# A helical minibinder against a Pseudomonas tail fiber assembly protein

The starting design is a helical minibinder of 89 residues, set against a tail fiber assembly protein from Pseudomonas. Every structure and binding outcome here is a prediction drawn from a modeled interface, not a measurement.

Target sequence: MTLYYSYSVPGFCDDRYMAVLPDDAVEITDELRTLLIRGQSDEGKIIVKGPDGLPVLADPPPPTPEELKTRNMITQANLLADASSKMAPVLVSLQLGDATDEETLTAKAWQAYYRALKDVDLTVSSPVWPDLPTV

Starting binder sequence: SKKEIFNEIIKILSKPGEIEEEKVEEVGKKIKKTFDKEEFIDFASNLITAVKYQGIPLERLREFFKRLGYPINEKSFNYSNIVYVLEKQ

Predicted starting complex, target first:
């Protein structure tokens, strides 16, 4: 069997299974295939076309601001949910009209933290997250 | 044969609509009988390439694998994650 890599798919294939190969399929050795697969899986590398037309490993490009925002929104959502969880018992006490002064202070601290979370710049690689309340 | 199983899966995925449970179970038995771990990794790598090349939605292949007991998600649909899922079997 002969092993191939296609840039356009992208993907690895061979003639054992695929009767019709992609037009851009380039023959590769088993050693090269193994190196490429391990580089992707173990080192987070990407595969690009080398100067001789054979695939080579390269570092992935840095994330875009939009990709960073998407990633950071997940972190922000988790932190917001945690803050809401911390406030929930106190909100019940406030609703029932029996919150203590200590409970009120706790709720104010978590609400301030909650608001600070919403103001964080999410488009950067290292957002500045507010400190957790110490209550 | 391995190639016959390959072509059978492509044929199932190429048809629009719901994938028949009977066909999934039938193919699953053939896979478990036919492939060792290394052979299945190579097979699955070729399947991923083939569905992409033919314009079959990768989601259809992911759902098929999920039903076979290989719940490989889309963003990790690569060689190492196929190995990880198989090692859990």
């Amino acid at each position: 069997m002969t092993l191939y890599y296609s840039y356009s798919v992208p993907g690895f294939c061979d003639d054992r299974y695929m009767a019709v190969l992609p037009d851009d399929a380039v023959e590769i050795t088993d050693e090269l295939r193994t190196l490429l697969i391990r580089g992707q899986s173990d080192e987070g590398k990407i595969i690009v076309k080398g100067p001789d037309g054979l695939p080579v490993l390269a570092d992935p490009p840095p994330p875009t601001p939009e990709e960073l925002k998407t990633r950071n929104m997940i972190t922000q959502a988790n932190l917001l949910a945690d803050a809401s969880s911390k406030m929930a018992p106190v909100l019940v006490s406030l609703q029932l009209g029996d919150a203590t002064d200590e409970e009120t202070l706790t709720a104010k601290a978590w609400q301030a933290y909650y608001r600070a979370l919403k103001d964080v710049d999410l488009t950067v690689s290292s957002p500045v997250w507010p400190d957790l309340p110490t209550v | 044969s391995k190639k016959e199983i390959f072509n059978e899966i492509i044929k199932i995925l190429s048809k629009p609509g719901e994938i028949e449970e009977e066909k999934v179970e039938e193919v699953g038995k053939k896979i478990k009988k036919t492939f060792d771990k290394e052979e299945f990794i190579d097979f699955a790598s070729n399947l991923i390439t083939a569905v992409k090349y033919q314009g079959i939605p990768l989601e259809r292949l992911r759902e098929f694998f999920k039903r076979l007991g290989y719940p490989i998600n889309e963003k990790s649909f690569n060689y190492s994650n196929i190995v990880y899922v198989l090692e859990k079997q």

Binder helix 3 lies along a target strand (Gly11 to Asp14) and its flanking loops. Its Asp42 forms salt bridges with target Arg16 and Arg33, while Asn46, Thr49 and Lys52 hydrogen bond to the target backbone. Binder Ala50 and Tyr53 meet target Met18, with Tyr53 also covering Val9, Leu21 and Pro22. Target Tyr17 rests against binder Phe43 and against Lys2 and Phe6 of helix 1. On helix 5, binder Tyr79 and Ser80 reach target Ile37 and Ser41.

Each mutant is made from the baseline, the best design so far, and its mutations carry forward only if it is predicted to do better.

## Along the target's strand and loops

If the binder takes on Lys2Asp, Phe6Met and Asn46Ser, its engagement with the target will likely be enhanced. Asp2 and Met6 stay against target Tyr17. Ser46 gives up the hydrogen bond to the side chain of target Asp14 but keeps the backbone one, and touches Met18 in place of Cys13. Binder Lys3 now bonds to the backbone of target Asp15 and lies against Arg16 and Tyr17. A closer fit around this loop may explain the gain, though no mutation can be singled out. All three enter the baseline.

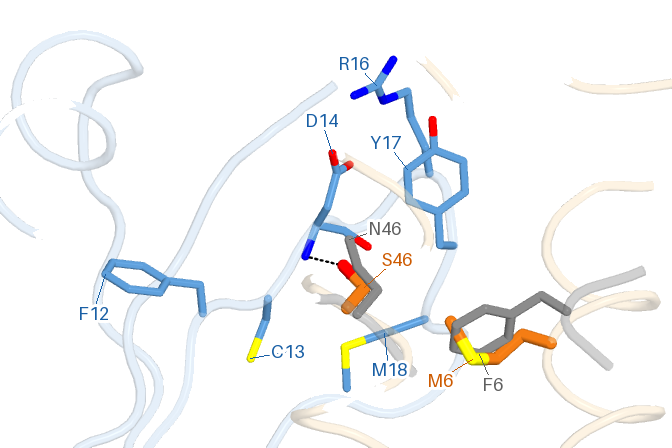
Asn46Ser and Phe6Met near target Asp14, Tyr17 and Met18, with old side chains gray, new ones orange and target residues blue. Only one of the repeated predictions is pictured each time, with dashes for its possible hydrogen bonds; the discussion ignores those that don't recur across predictions.

The predicted outcome of Lys52Asn with Tyr53Glu is a loss of engagement. The shorter Asn52 only grazes target Val9 and Pro10, and the hydrogen bond to the Pro10 backbone disappears. Glu53 keeps Val9 but loses Pro22. A carboxylate is probably a poor cover for this nonpolar patch.

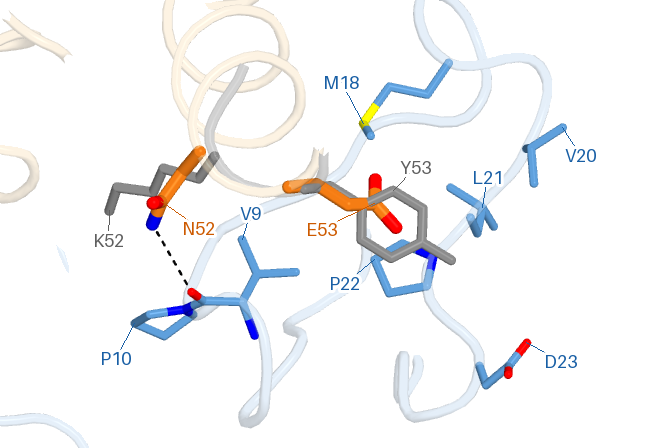
Tyr53Glu and Lys52Asn beside target Val9, Pro10 and Pro22.

Asp42Glu and Ser46Tyr, applied together, yield a far looser predicted binder. The mutant has no reliable placement on the target, so its contacts cannot be read. Ser46 sits close to the backbone of target Asp14, where a tyrosine ring plausibly lacks room.

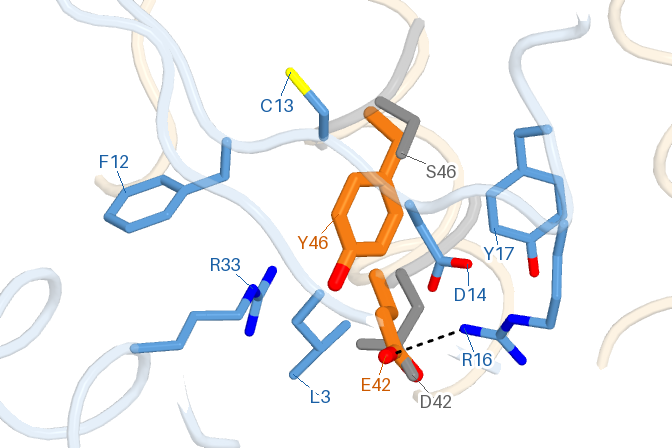
Ser46Tyr and Asp42Glu with target Asp14, Arg16, Tyr17 and Arg33.

## Around the target's Arg16, Tyr17 and Arg33

With Glu39Lys and Asp42Ser, engagement will likely be preserved. Position 39 stays peripheral. Ser42 trades both salt bridges for hydrogen bonds to target Asp14 and Arg33, and binder Val83 takes over from Tyr79 at target Ile37. A neutral polar group can apparently stand in for the acid here, but the baseline stays.

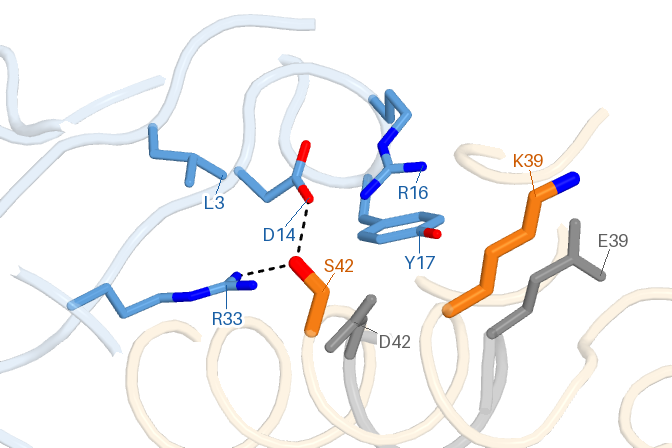
Asp42Ser and Glu39Lys near target Asp14, Arg16 and Arg33.

The computed outcome of Asp2Asn, Asp42Glu and Ala50Met is essentially no change. Asn2 still touches target Tyr17, Glu42 bridges only to Arg16, and Met50 makes fuller contact with Met18 than alanine does. Gains and losses may cancel. Since Glu42 is tolerated here, Tyr46 becomes the likelier cause of the earlier large drop.

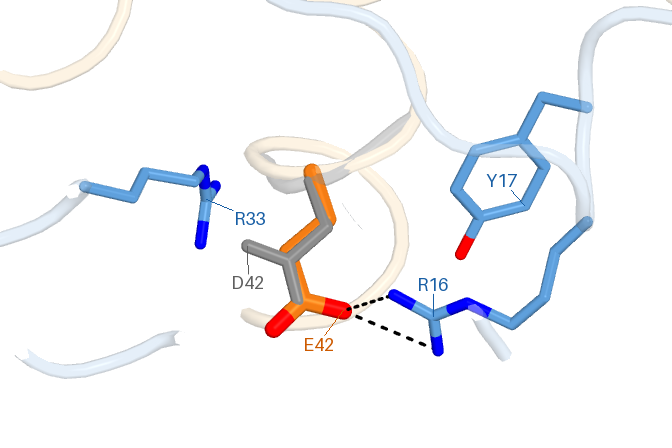
Asp42Glu with target Arg16, Tyr17 and Arg33.

Lys3Asp, Glu39Asp and Phe43Glu yield a looser binder in the model. The binder shifts on the target. Asp3 lacks the lysine's bond to the backbone of target Asp15 and its reach to Met18 and Ala19, and Asp39 makes no lasting contact. Glu43 bridges to target Arg16 and Arg33 and bonds to Tyr17, but sits near the like-charged Asp14, while binder Asp42 loses Arg16 and finds Arg38. The new salt bridges seemingly do not repay the disturbed fit around Tyr17.

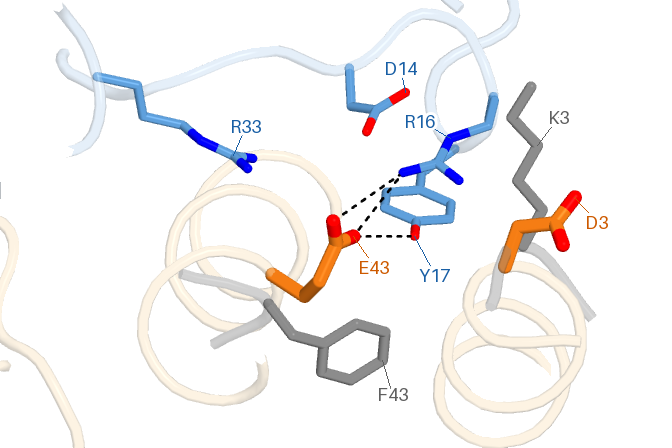
Lys3Asp and Phe43Glu near target Asp14, Arg16, Tyr17 and Arg33, with the old binder laid onto the new pose.

## Across the face of helix 3

If the binder takes on Thr49Ile and Tyr53Phe, engagement will likely be severely impaired. No trustworthy complex emerges. Both mutations remove a hydroxyl, and that of Thr49 has a clear role, bonding to the backbone of target Phe12. Isoleucine cannot make that bond, although Phe53 may share the blame.

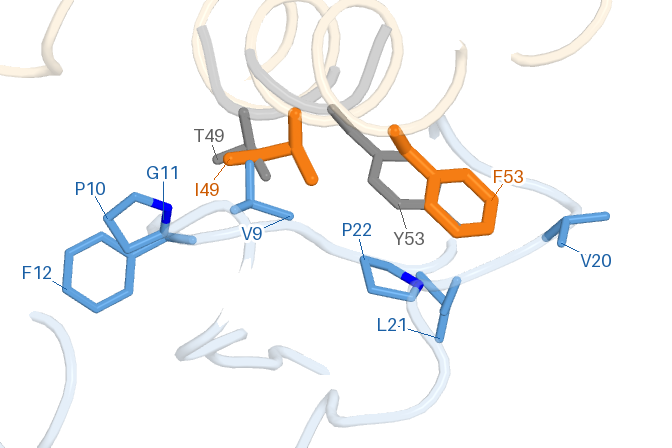
Thr49Ile and Tyr53Phe by target Val9, Gly11, Phe12 and Pro22.

The predicted outcome of Asp2Trp, Asp42Gln and Tyr53His is a large loss. Trp2 touches target Arg16 and Tyr17, His53 keeps Val9 and Pro22, and binder Ser45 gains a hydrogen bond to Arg33. Gln42 replaces both salt bridges with a hydrogen bond to Arg16. Because the Ser42 mutant also lacks those bridges yet holds level, the contacts do not explain so large a drop.

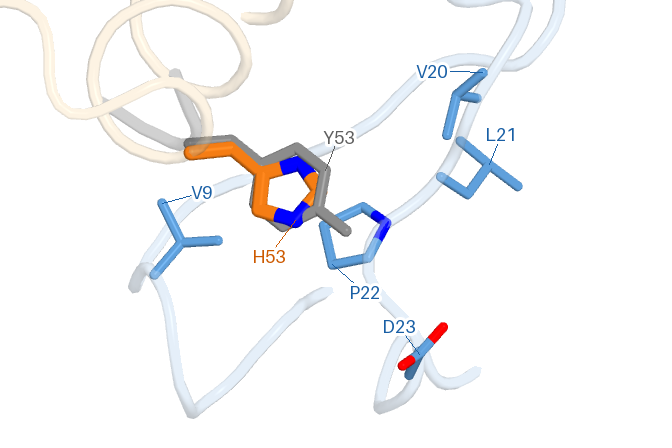
Tyr53His against target Val9, Leu21 and Pro22.

Phe43Ser with Thr49Val yields a much weaker predicted binder. Its position on the target is unresolved. Serine removes the ring that lies against target Tyr17, and valine mimics threonine's shape without its hydrogen bond to the Phe12 backbone. Either loss could matter.

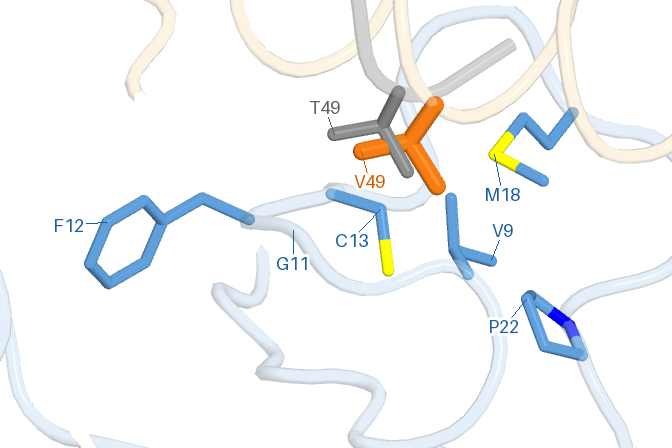
Thr49Val among target Val9, Gly11, Phe12 and Met18.

With Glu39Leu and Asp42Gly, engagement will likely be greatly impaired. Leu39 only brushes target Arg16 and Tyr17, and Gly42 has no side chain to offer either arginine. Binder Tyr79 leaves target Ile37, while binder Glu87 gains a salt bridge to Arg38. Unlike serine, glycine supplies no substitute hydrogen bonds, and it may also destabilize helix 3.

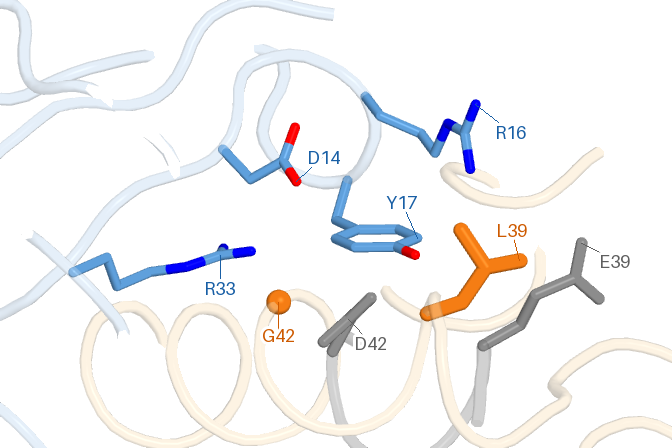
Asp42Gly and Glu39Leu near target Arg16, Tyr17 and Arg33.

The computed outcome of Lys3Arg, Glu39Leu and Ser46Lys is a steep loss. The model cannot settle on a bound arrangement. Lysine, like tyrosine, may be too large for the serine's place beside target Asp14, but the other two mutations cannot be cleared.

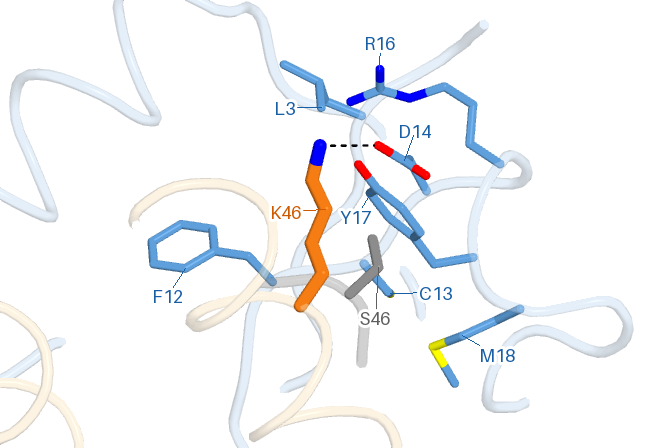
Ser46Lys with target Cys13, Asp14, Tyr17 and Met18.

## The flanks of the interface

Glu74Pro, Tyr79Gln and Ser80Ala yield a binder predicted to match the baseline. Loop position 74 has no persistent target contact in either form. Gln79 leaves target Ile37 to touch Phe12 and bond to its backbone, and Ala80 meets Gln40. Binder Lys52 adds contact with target Pro10, and binder Glu87 bridges to Arg38. Helix 5 seems able to exchange contacts without net benefit, so these mutations are set aside.

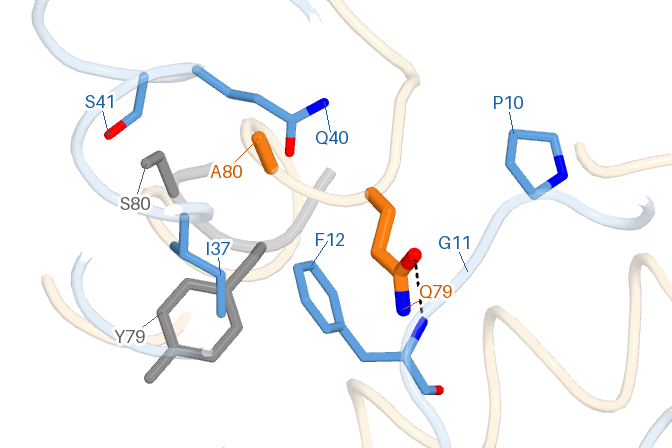
Tyr79Gln and Ser80Ala near target Phe12, Ile37 and Gln40, with the old binder laid onto the new pose.

If the binder takes on Asp2Lys, Lys3Glu and Tyr53Leu, engagement will likely be sharply impaired. Lys2 keeps target Tyr17, and Leu53 keeps Val9 and Pro22. Glu3, however, loses the bond to the Asp15 backbone and scarcely reaches the loop, and binder Asp42 loses its bridge to target Arg16. This echoes the Asp3 mutant and suggests that an acid suits position 3 poorly.

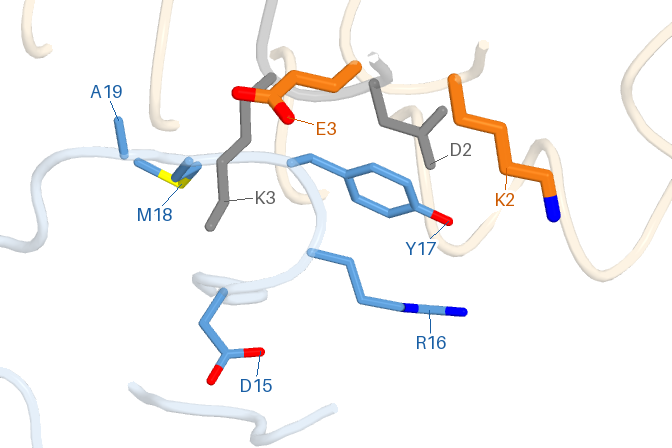
Lys3Glu and Asp2Lys along the target loop from Asp15 to Ala19.

The predicted outcome of Glu39Gln with Ser45Arg is an improvement. Gln39, like the glutamate, only skims target Tyr17. Ser45 hardly reaches target Phe12, whereas Arg45 extends to Ile37, which binder Tyr79 no longer touches. Arginine's long aliphatic stem may cover that nonpolar residue well, though removing the charge at 39 could also contribute. Both mutations join the baseline.

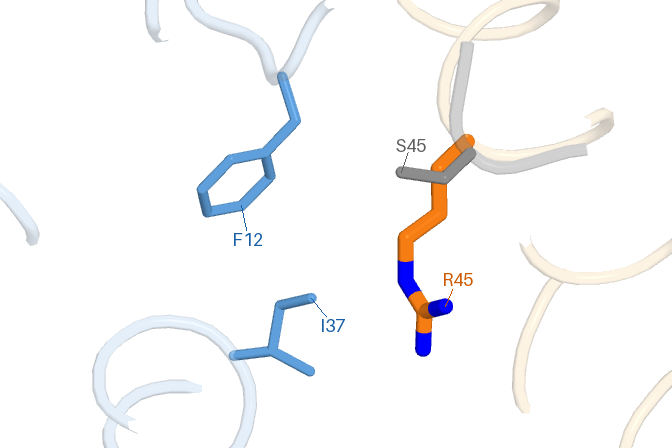
Ser45Arg with target Phe12 and Ile37.

## The center of helix 3 and its neighbors

Ser46Glu and Lys52Ala yield a far looser predicted binder. No dependable pose is found. Glutamate would bring bulk and negative charge close to target Asp14, while alanine cannot reproduce the lysine's bond to the Pro10 backbone. Two backbone anchors are thus at risk together.

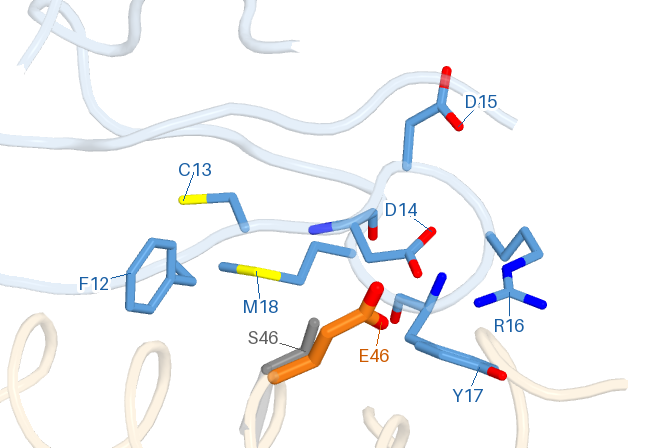
Ser46Glu near target Asp14, Tyr17 and Met18, with the mutant laid onto the earlier design's pose.

With Lys3Ile, Asp42Trp and Lys52Met, engagement will likely be heavily impaired. The placement again becomes uncertain. Hydrophobic side chains replace three charged ones, which in the baseline bond to the backbones of target Asp15 and Pro10 and bridge to Arg16 and Arg33. Nonpolar bulk presumably cannot substitute for all of these links.

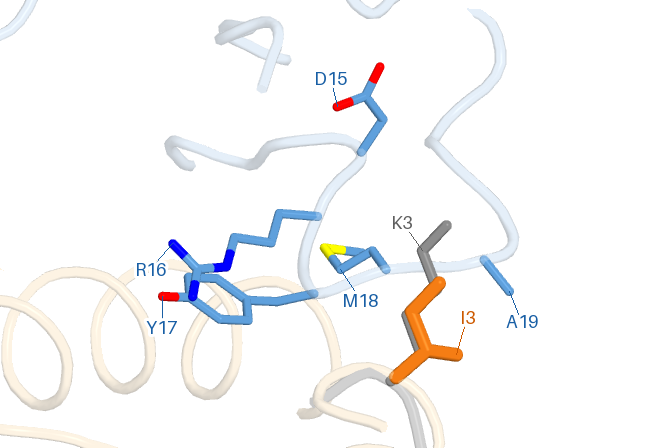
Lys3Ile beside target Asp15, Arg16, Tyr17 and Ala19.

The computed outcome of Asp42Arg with Phe43Leu is a large loss. Arg42 finds a salt bridge to target Asp30, but forfeits the original two and lies near the positive Arg33. Leu43 still contacts target Tyr17. Binder Asp2 now bridges to target Arg16, and binder Gln39 bonds through its backbone to Tyr17. Charge repulsion is a plausible cause, perhaps compounded by losing the aromatic ring.

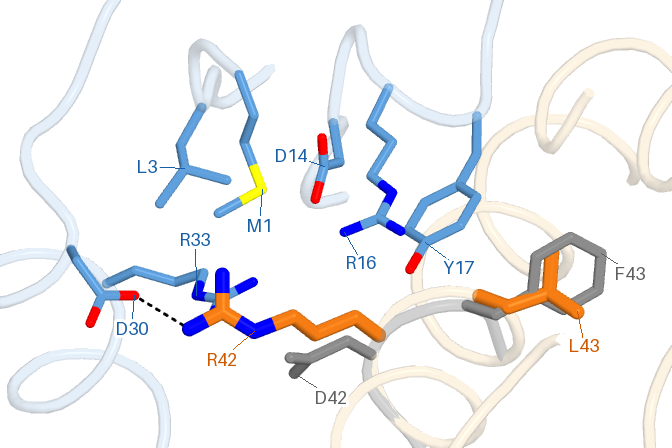
Asp42Arg and Phe43Leu among target Arg16, Tyr17, Asp30 and Arg33.

Arg45Gln, Ser46Ala and Thr49Leu yield a much looser binder in the model. The complex is too uncertain to inspect. The mutant shortens the side chain that reaches target Ile37 and removes both hydroxyls that bond to the Asp14 and Phe12 backbones, probably leaving helix 3 poorly anchored.

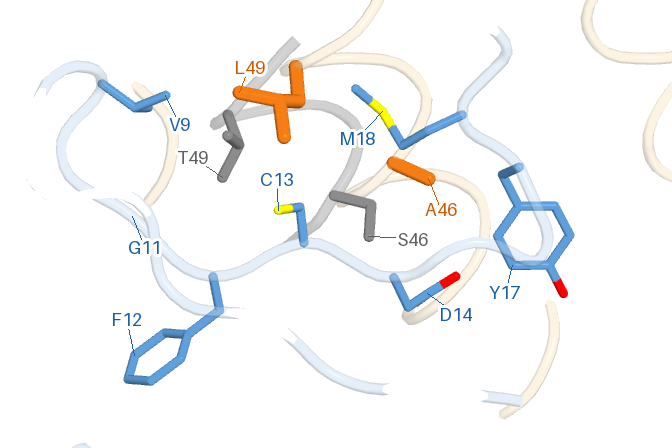
Thr49Leu and Ser46Ala along the target strand from Gly11 to Asp14.

If the binder takes on Lys3Leu, Arg45Tyr and Thr49Val, engagement will likely be far weaker. Leu3 lies along target Arg16 to Ala19, Tyr45 contacts Phe12, Arg33 and Ile37, and Val49 touches Val9, Gly11, Cys13, Met18 and Pro22. Yet the hydrogen bonds to the Asp15 and Phe12 backbones are gone, and binder Tyr53 leaves Val9. Broader nonpolar contact apparently does not compensate.

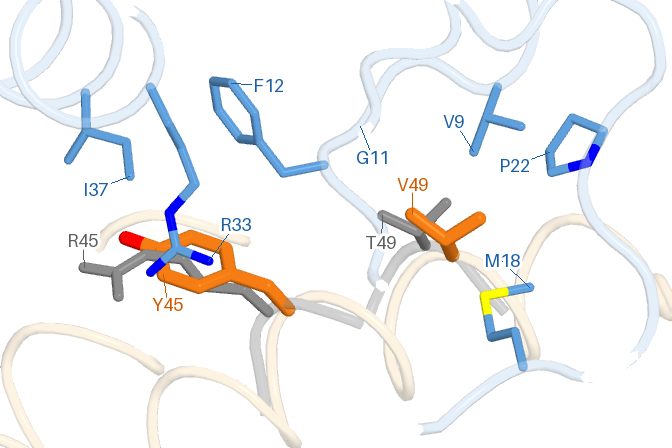
Thr49Val and Arg45Tyr with target Val9, Phe12, Arg33 and Ile37.

## The resulting design and the target's preferences

The best design carries Lys2Asp, Phe6Met, Glu39Gln, Ser45Arg and Asn46Ser. Its interface is confidently modeled, and it is predicted to bind far better than the start.

Final binder sequence: SDKEIMNEIIKILSKPGEIEEEKVEEVGKKIKKTFDKEQFIDFARSLITAVKYQGIPLERLREFFKRLGYPINEKSFNYSNIVYVLEKQ

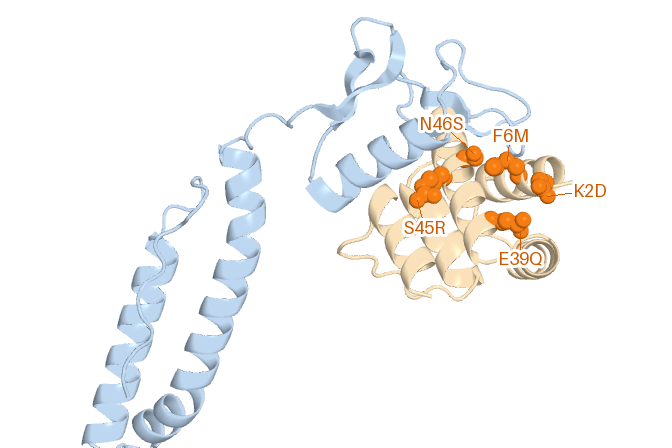
The final complex, with the target pale blue, the binder pale orange and side chains that differ from the start as orange spheres.

The predictions favor a binder that hydrogen bonds to this target's exposed backbone: Lys3 to Asp15, Ser46 to Asp14, Thr49 to Phe12 and Lys52 to Pro10. Small hydroxyl side chains suit 46 and 49, and long lysines suit 3 and 52. Every mutant that replaces one of these four is predicted to bind worse, although each carries other mutations too.

Around those anchors, the models favor Tyr53 over target Val9 and Pro22, Arg45 against Ile37, and Phe43 with Asp2, Met6 and Phe35 around Tyr17. Binder position 42 appears to want a polar partner for the target's arginines: aspartate serves, and serine or glutamate is tolerated in the combinations tried. Helix 5 looks more forgiving.

The predictions argue against bulk or charge at 46, purely aliphatic side chains at 49, acids at 3, and glycine, tryptophan or arginine at 42. Above all, they disfavor trading backbone hydrogen bonds for extra nonpolar contact.